Sequence changes in a minibinder against a phenylacetic acid degradation-like protein

The target is the phenylacetic acid degradation-like protein from Companilactobacillus.

Target sequence: MNLLENLGIKVIEKSKKKVVLEMAIEDKHLQPYKIMHGGLNAVLAETAGSIGANLNIQDEGFAAVGVDIMTHQLNKIKDGIVIAEATPVRVGRNIQTWQAFTHKKGSAINASLSTMTLKKVKVD

Starting binder sequence: GKRYIRAVITYRYDPETDTQDFSIDPELVNVTLKEVMNYASHMGELIYALMETGKGEQEIEFEEEIEN

This is the structural model for those sequences.
């Protein structure tokens, strides 16, 4: 069972211009203080950016892999459903830059902001 | 030839800005698209594991030899 299945991360939307993930918060996501682990914001961002970046790889025999993730923790989440929304900042030939926000479903308050750099790599 | 995925992940936490920064130096040799997508899932696990330690700066190595 992969990480997405273990964490309950669901893909709600995926396209070249936008990826949306959803995760219902359960006890396994919480720190001892009943606050969601901030690292899950980075996991959600990395996952969303990787999906989106790979949809933008047009050359056969290539994929995108992450090389840098920076996550700013802005506000805590304690319960409910976490939404991650990733959009491209720049889709270059060899390098893509994506950004992602997380927030509690139904809230306009961002929990985190991430930026990600992905590079094109050859695959067989 | 040999088939493997290797990466060095460097993690830093800056408490002044409450920011996590991951630098990833991957090496993918003779791997398929499916194997790269599986690697992306493993990268999420590594990010999560590093966050759980709570330490300010860490470096870990990821290595997986791929069969068939």
């Amino acid at each position: 069972m992969n990480l997405l299945e273990n964490l309950g991360i669901k893909v709600i939307e995926k396209s070249k211009k936008k990826v949306v993930l959803e995760m219902a918060i359960e006890d396994k996501h919480l720190q001892p203080y009943k606050i969601m682990h901030g690292g899950l914001n980075a996991v959600l961002a990395e996952t969303a950016g990787s999906i989106g970046a790979n949809l933008n790889i047009q050359d056969e025999g290539f994929a995108a892999v992450g090389v840098d993730i920076m996550t700013h923790q802005l506000n805590k989440i304690k319960d409910g459903i976490v939404i991650a929304e990733a959009t491209p900042v720049r889709v270059g030939r060899n390098i893509q830059t994506w950004q992602a926000f997380t927030h509690k479903k139904g809230s306009a308050i961002n929990a985190s902001l991430s930026t990600m750099t992905l590079k094109k790599v050859k695959v067989d | 030839g040999k088939r493997y995925i290797r990466a060095v992940i460097t993690y830093r936490y800056d408490p002044e800005t409450d920011t996590q920064d991951f630098s990833i130096d991957p090496e993918l040799v003779n791997v398929t698209l499916k194997e790269v997508m599986n690697y992306a899932s493993h990268m999420g696990e590594l990010i999560y594991a590093l966050m759980e330690t709570g330490k300010g700066e860490q470096e870990i190595e990821f290595e997986e030899e791929i069969e068939n």

Each mutation's effect is inferred from how a model rates the predicted interface, so structures and outcomes alike are computed, not measured.

Step 1. The binder mutation V31F sharply decreases predicted affinity. V31 lies in a loop, where its backbone hydrogen-bonds to target D124. The mutant cannot be placed reliably on the target, so its contacts are unknown. An aromatic ring may be too bulky for the loop to keep that backbone pairing. V31 stays.

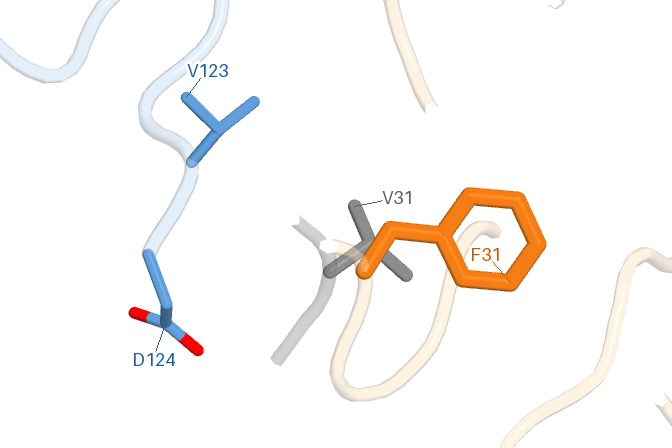
Binder V31F beside target V123 and D124, with the old side chain gray, the new one orange and target residues blue. These views use one predicted model apiece and draw its polar contacts as dashes; the text goes by what most predictions agree on, which may be fewer bonds.

Step 2. F22R gives a far poorer predicted binder. F22, in the binder's second strand, pairs its backbone with target I69 and rests its ring against that residue. With arginine, the model finds no dependable binding arrangement. A likely cost is bringing a charge against a hydrophobic side chain, and the mutation is dropped.

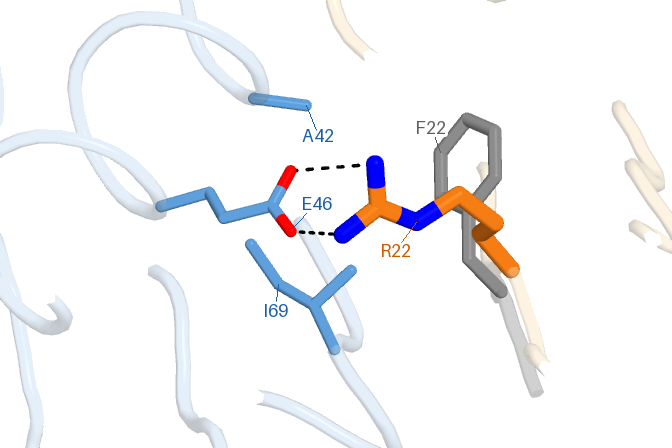
Binder F22R with target A42, E46 and I69.

Step 3. With G44L, computed binding goes down. G44 sits in the binder's helix and only grazes target L3, V43 and E46. Leucine could in principle fill that space, but the modelled complex is too uncertain to show where it goes or why it hurts. The starting sequence remains the working design.

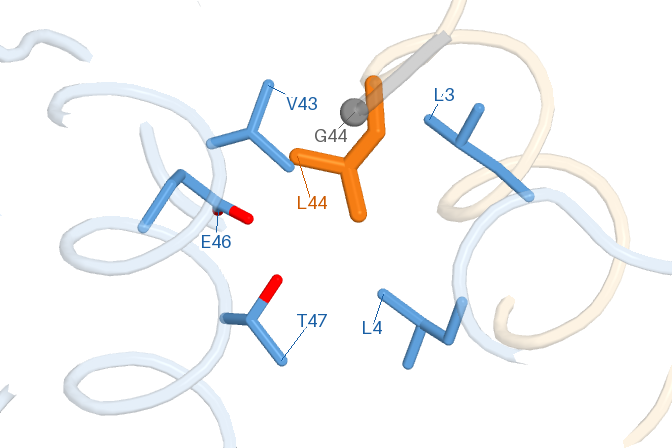
Binder G44L with target L3, L4, V43, E46 and T47.

Step 4. L28F leaves predicted affinity essentially unchanged. L28, in the binder's third strand, just brushes target V65, whereas phenylalanine lies against both V65 and V121. Elsewhere, binder Y48 gains contact with target V43, while binder P26 leaves target V67 and binder V31 loses a hydrogen bond to target D124. Gains and losses may cancel, and L28 is retained.

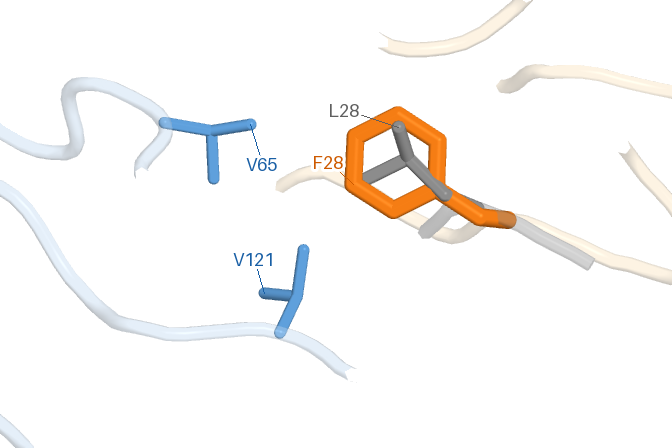
Binder L28F with target V65 and V121.

Step 5. Predicted binding is weaker with P26A. This binder loop proline sits against target V67 and K119, and the alanine variant yields no trustworthy complex to compare. Proline both restricts the backbone and offers a nonpolar ring, so losing either property could account for the decline. P26 is kept.

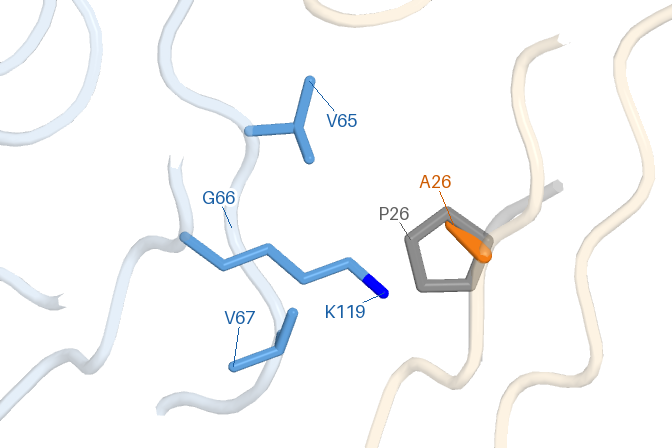
Binder P26A with target V65, G66, V67 and K119.

Step 6. F22V increases predicted affinity. Valine preserves both the backbone pairing and the packing with target I69. Binder P26 gains a backbone hydrogen bond to target K119, and binder Y48 reaches target G39 and V43, although some contacts disappear, including that of binder M37 with target N54. Unlike phenylalanine or arginine, valine is compact and β-branched, which may suit the paired strand and let the binder settle differently. F22V enters the working design.

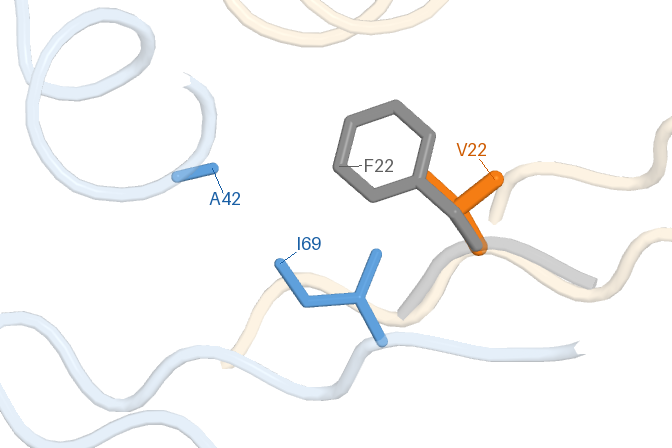
Binder F22V with target A42 and I69.

Step 7. I24R is predicted to be advantageous. In the binder's second strand, isoleucine pairs with and leans on target V67. Arginine keeps those interactions, touches target G66 and forms a salt bridge to target E46. Binder D25 also forms a salt bridge with target K119, while binder V22, P26 and Y39 lose some packing. The charge pairs appear to outweigh those losses, and I24R is carried forward.

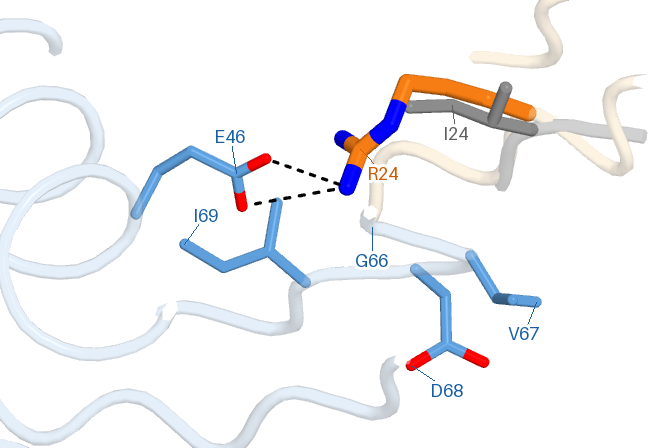
Binder I24R with target E46, G66, V67, D68 and I69.

Step 8. Y48L is predicted to be tolerated, with no clear gain. From the binder's helix, tyrosine covers target H37, G39, L40 and V43, and leucine holds all of these except H37. Nonpolar coverage therefore seems to matter more here than the ring or its hydroxyl. The working design keeps Y48.

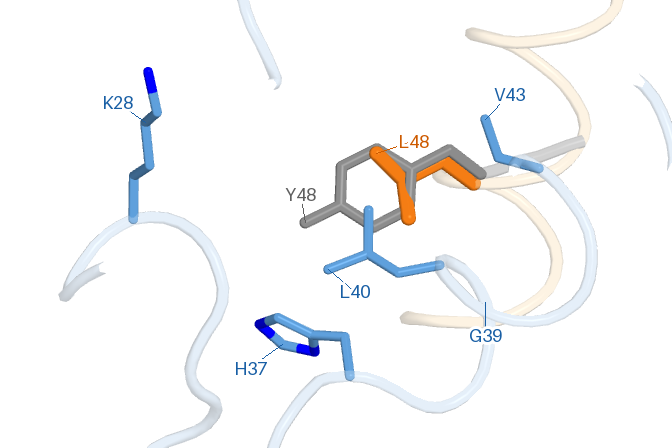
Binder Y48L with target K28, H37, G39, L40 and V43.

Step 9. G44L, now made alongside the retained F22V/I24R, gives a better predicted binder. Glycine hardly reaches target L3 and V43, but leucine nestles among target L3, L4, V43 and E46, plausibly filling a largely nonpolar hollow. Binder D25 also meets target V67. The same mutation is damaging in step 3, so its value depends on the surrounding sequence; perhaps the strand mutations seat the helix so that leucine fits. G44L joins the working design.

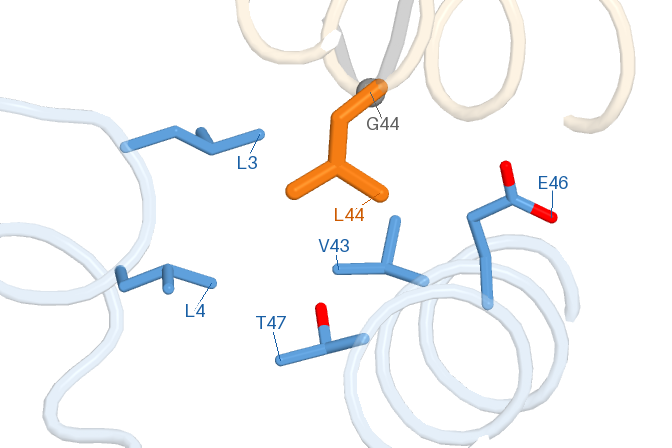
Binder G44L among target L3, L4, V43, E46 and T47.

Step 10. Computed binding goes down steeply with Q20Y/E52Q. Binder Q20, in the second strand, pairs its backbone with target T71 and hydrogen-bonds to target Q73. Binder E52, in the helix, hydrogen-bonds to target H37 and to the backbone of target G38 and G39. The double mutant has no reliable placement, and this step alone cannot assign the loss to either polar site. Neither mutation is kept.

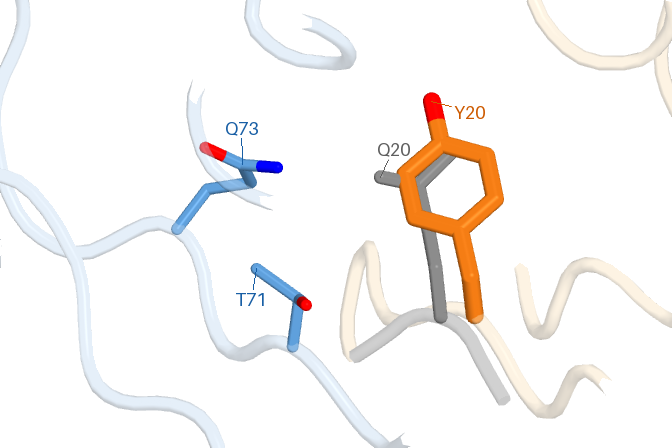
Binder Q20Y with target T71 and Q73.

Step 11. The reversion R24I makes predicted binding much weaker. Isoleucine still pairs with target V67 but loses the salt bridge to target E46 and the contact with target G66. The polar links from binder D25 and P26 to target K119 go too. Packing returns at binder V22, P26 and Y48 without compensating, which supports the inference that the charge pairs matter more. R24 remains.

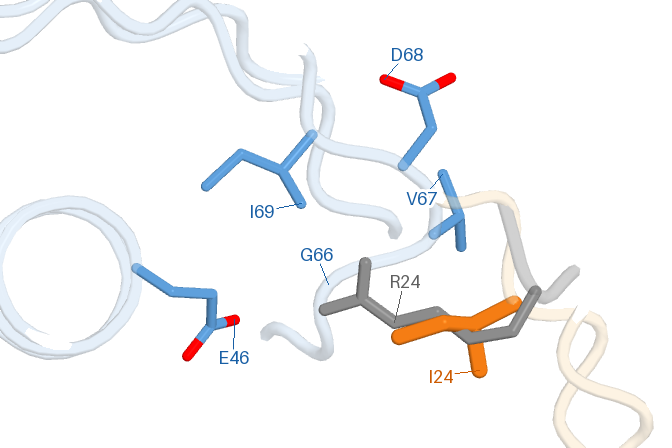
Binder R24I with target E46, G66, V67, D68 and I69.

Step 12. Q20Y alone is predicted to be severely damaging. Where glutamine bonds to target T71 and Q73, tyrosine makes no lasting contact. The binder shifts, and its R24, P26 and L44 lose packing against target V67, K119 and L4, respectively. Glutamine probably helps hold the strand in position. Q20Y could thus explain step 10 by itself, and it is discarded.

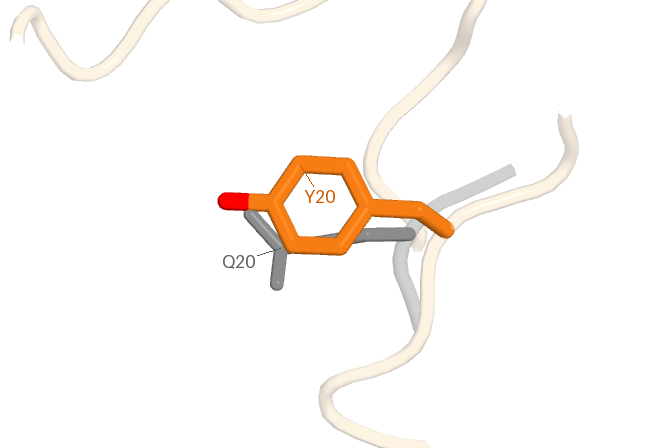
Binder Q20Y, with the previous binder superimposed on the new pose and no target residue near enough to draw.

Step 13. With E52G, computed binding holds about level. The glutamate's hydrogen bonds to target H37, G38 and G39 vanish, leaving glycine in faint contact with target Q31, and binder L44 slips off target L3 and L4. The contacts do not explain why this costs so little, a reminder that a well-bonded residue can be dispensable. E52 stays in the working design.

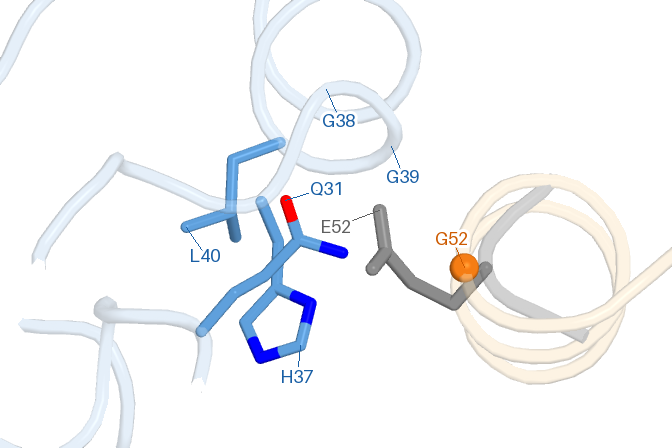
Binder E52G with target Q31, H37, G38, G39 and L40.

Step 14. V31I/E45K greatly decreases predicted affinity. Both binder positions keep their contacts: the loop residue 31 pairs with target D124, and the helix residue 45 touches target L3. The losses lie elsewhere, as binder D25, L44 and I47 part from target V67, L4 and E46, respectively. These modest changes hardly explain so large a drop. Added bulk in the loop, the charge reversal or both could be responsible, and the pair is rejected.

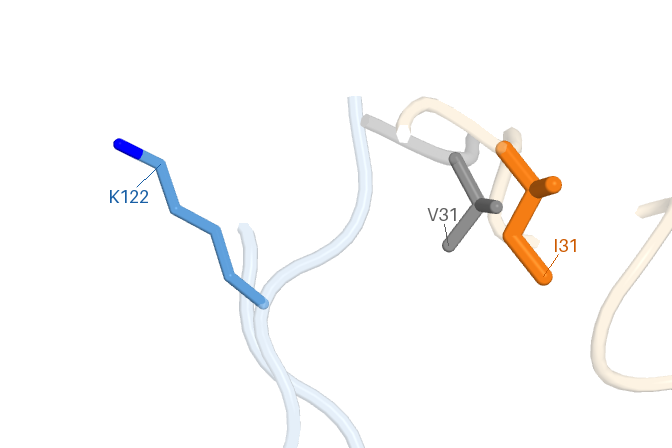
Binder V31I with target K122.

Step 15. Predicted binding is stronger with D21Q/I66F. In the binder's second strand, D21 touches target M70; glutamine keeps this contact and both packs against and hydrogen-bonds to target D68. Binder S23 also bonds to D68, while binder D25 leaves target V67. Replacing an acid with a neutral amide plausibly relieves repulsion from D68. Binder position 66, in a loop, has no persistent target contact before or after, but neither mutation is tested alone, so credit belongs to the pair. Both are carried forward.

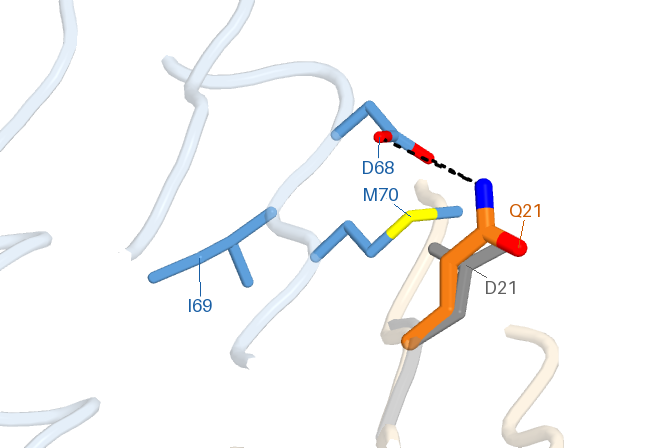
Binder D21Q with target D68, I69 and M70.

Step 16. D18L makes no appreciable difference to predicted affinity. This residue in the binder's second strand loses its packing against target Q73 but keeps the backbone pairing with it. The position seems to contribute mainly through its backbone, which either residue can supply. D18 is retained.

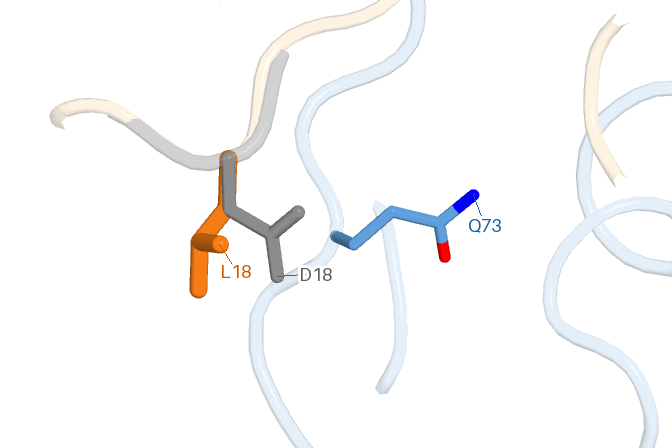
Binder D18L with target Q73.

The best design overall is the working design from step 15. It carries D21Q/F22V/I24R/G44L/I66F and is a far better predicted binder than the start, with a confidently modelled interface.

Final binder sequence: GKRYIRAVITYRYDPETDTQQVSRDPELVNVTLKEVMNYASHMLELIYALMETGKGEQEIEFEEEFEN

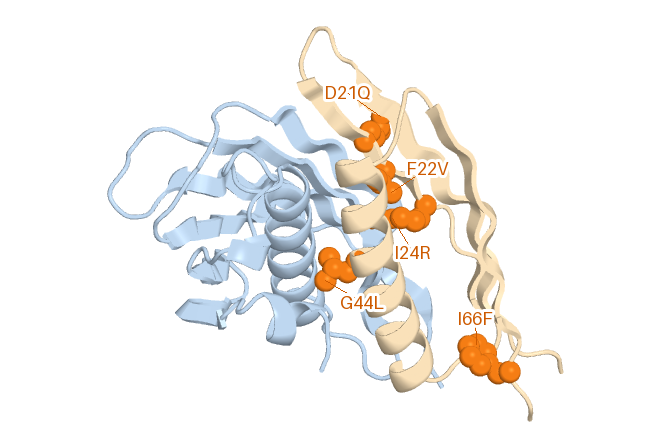
The whole final complex, with the target pale blue, the binder pale orange and side chains that differ from the start as orange spheres.

The predictions favor a binder strand whose positions 18, 20, 22 and 24 pair with the backbone of target Q73, T71, I69 and V67. Along it, they prefer glutamine at 20, compact valine at 22, and arginine at 24 within reach of target E46. A neutral amide at binder position 21, facing target D68, also looks suitable, although it is tested only together with I66F.

On the binder's helix, they favor leucine at 44 against target L3, L4 and V43, provided the strand carries V22 and R24. Either tyrosine or leucine serves at binder position 48, and positions 18, 28 and 52 tolerate the replacements tried. In the binder's loops, proline at 26 and valine at 31 are best left in place, next to target K119 and D124.

The binder changes to avoid, by these predictions, are tyrosine at 20, arginine at 22, a return to isoleucine at 24, alanine at 26, phenylalanine at 31 and the combination V31I/E45K.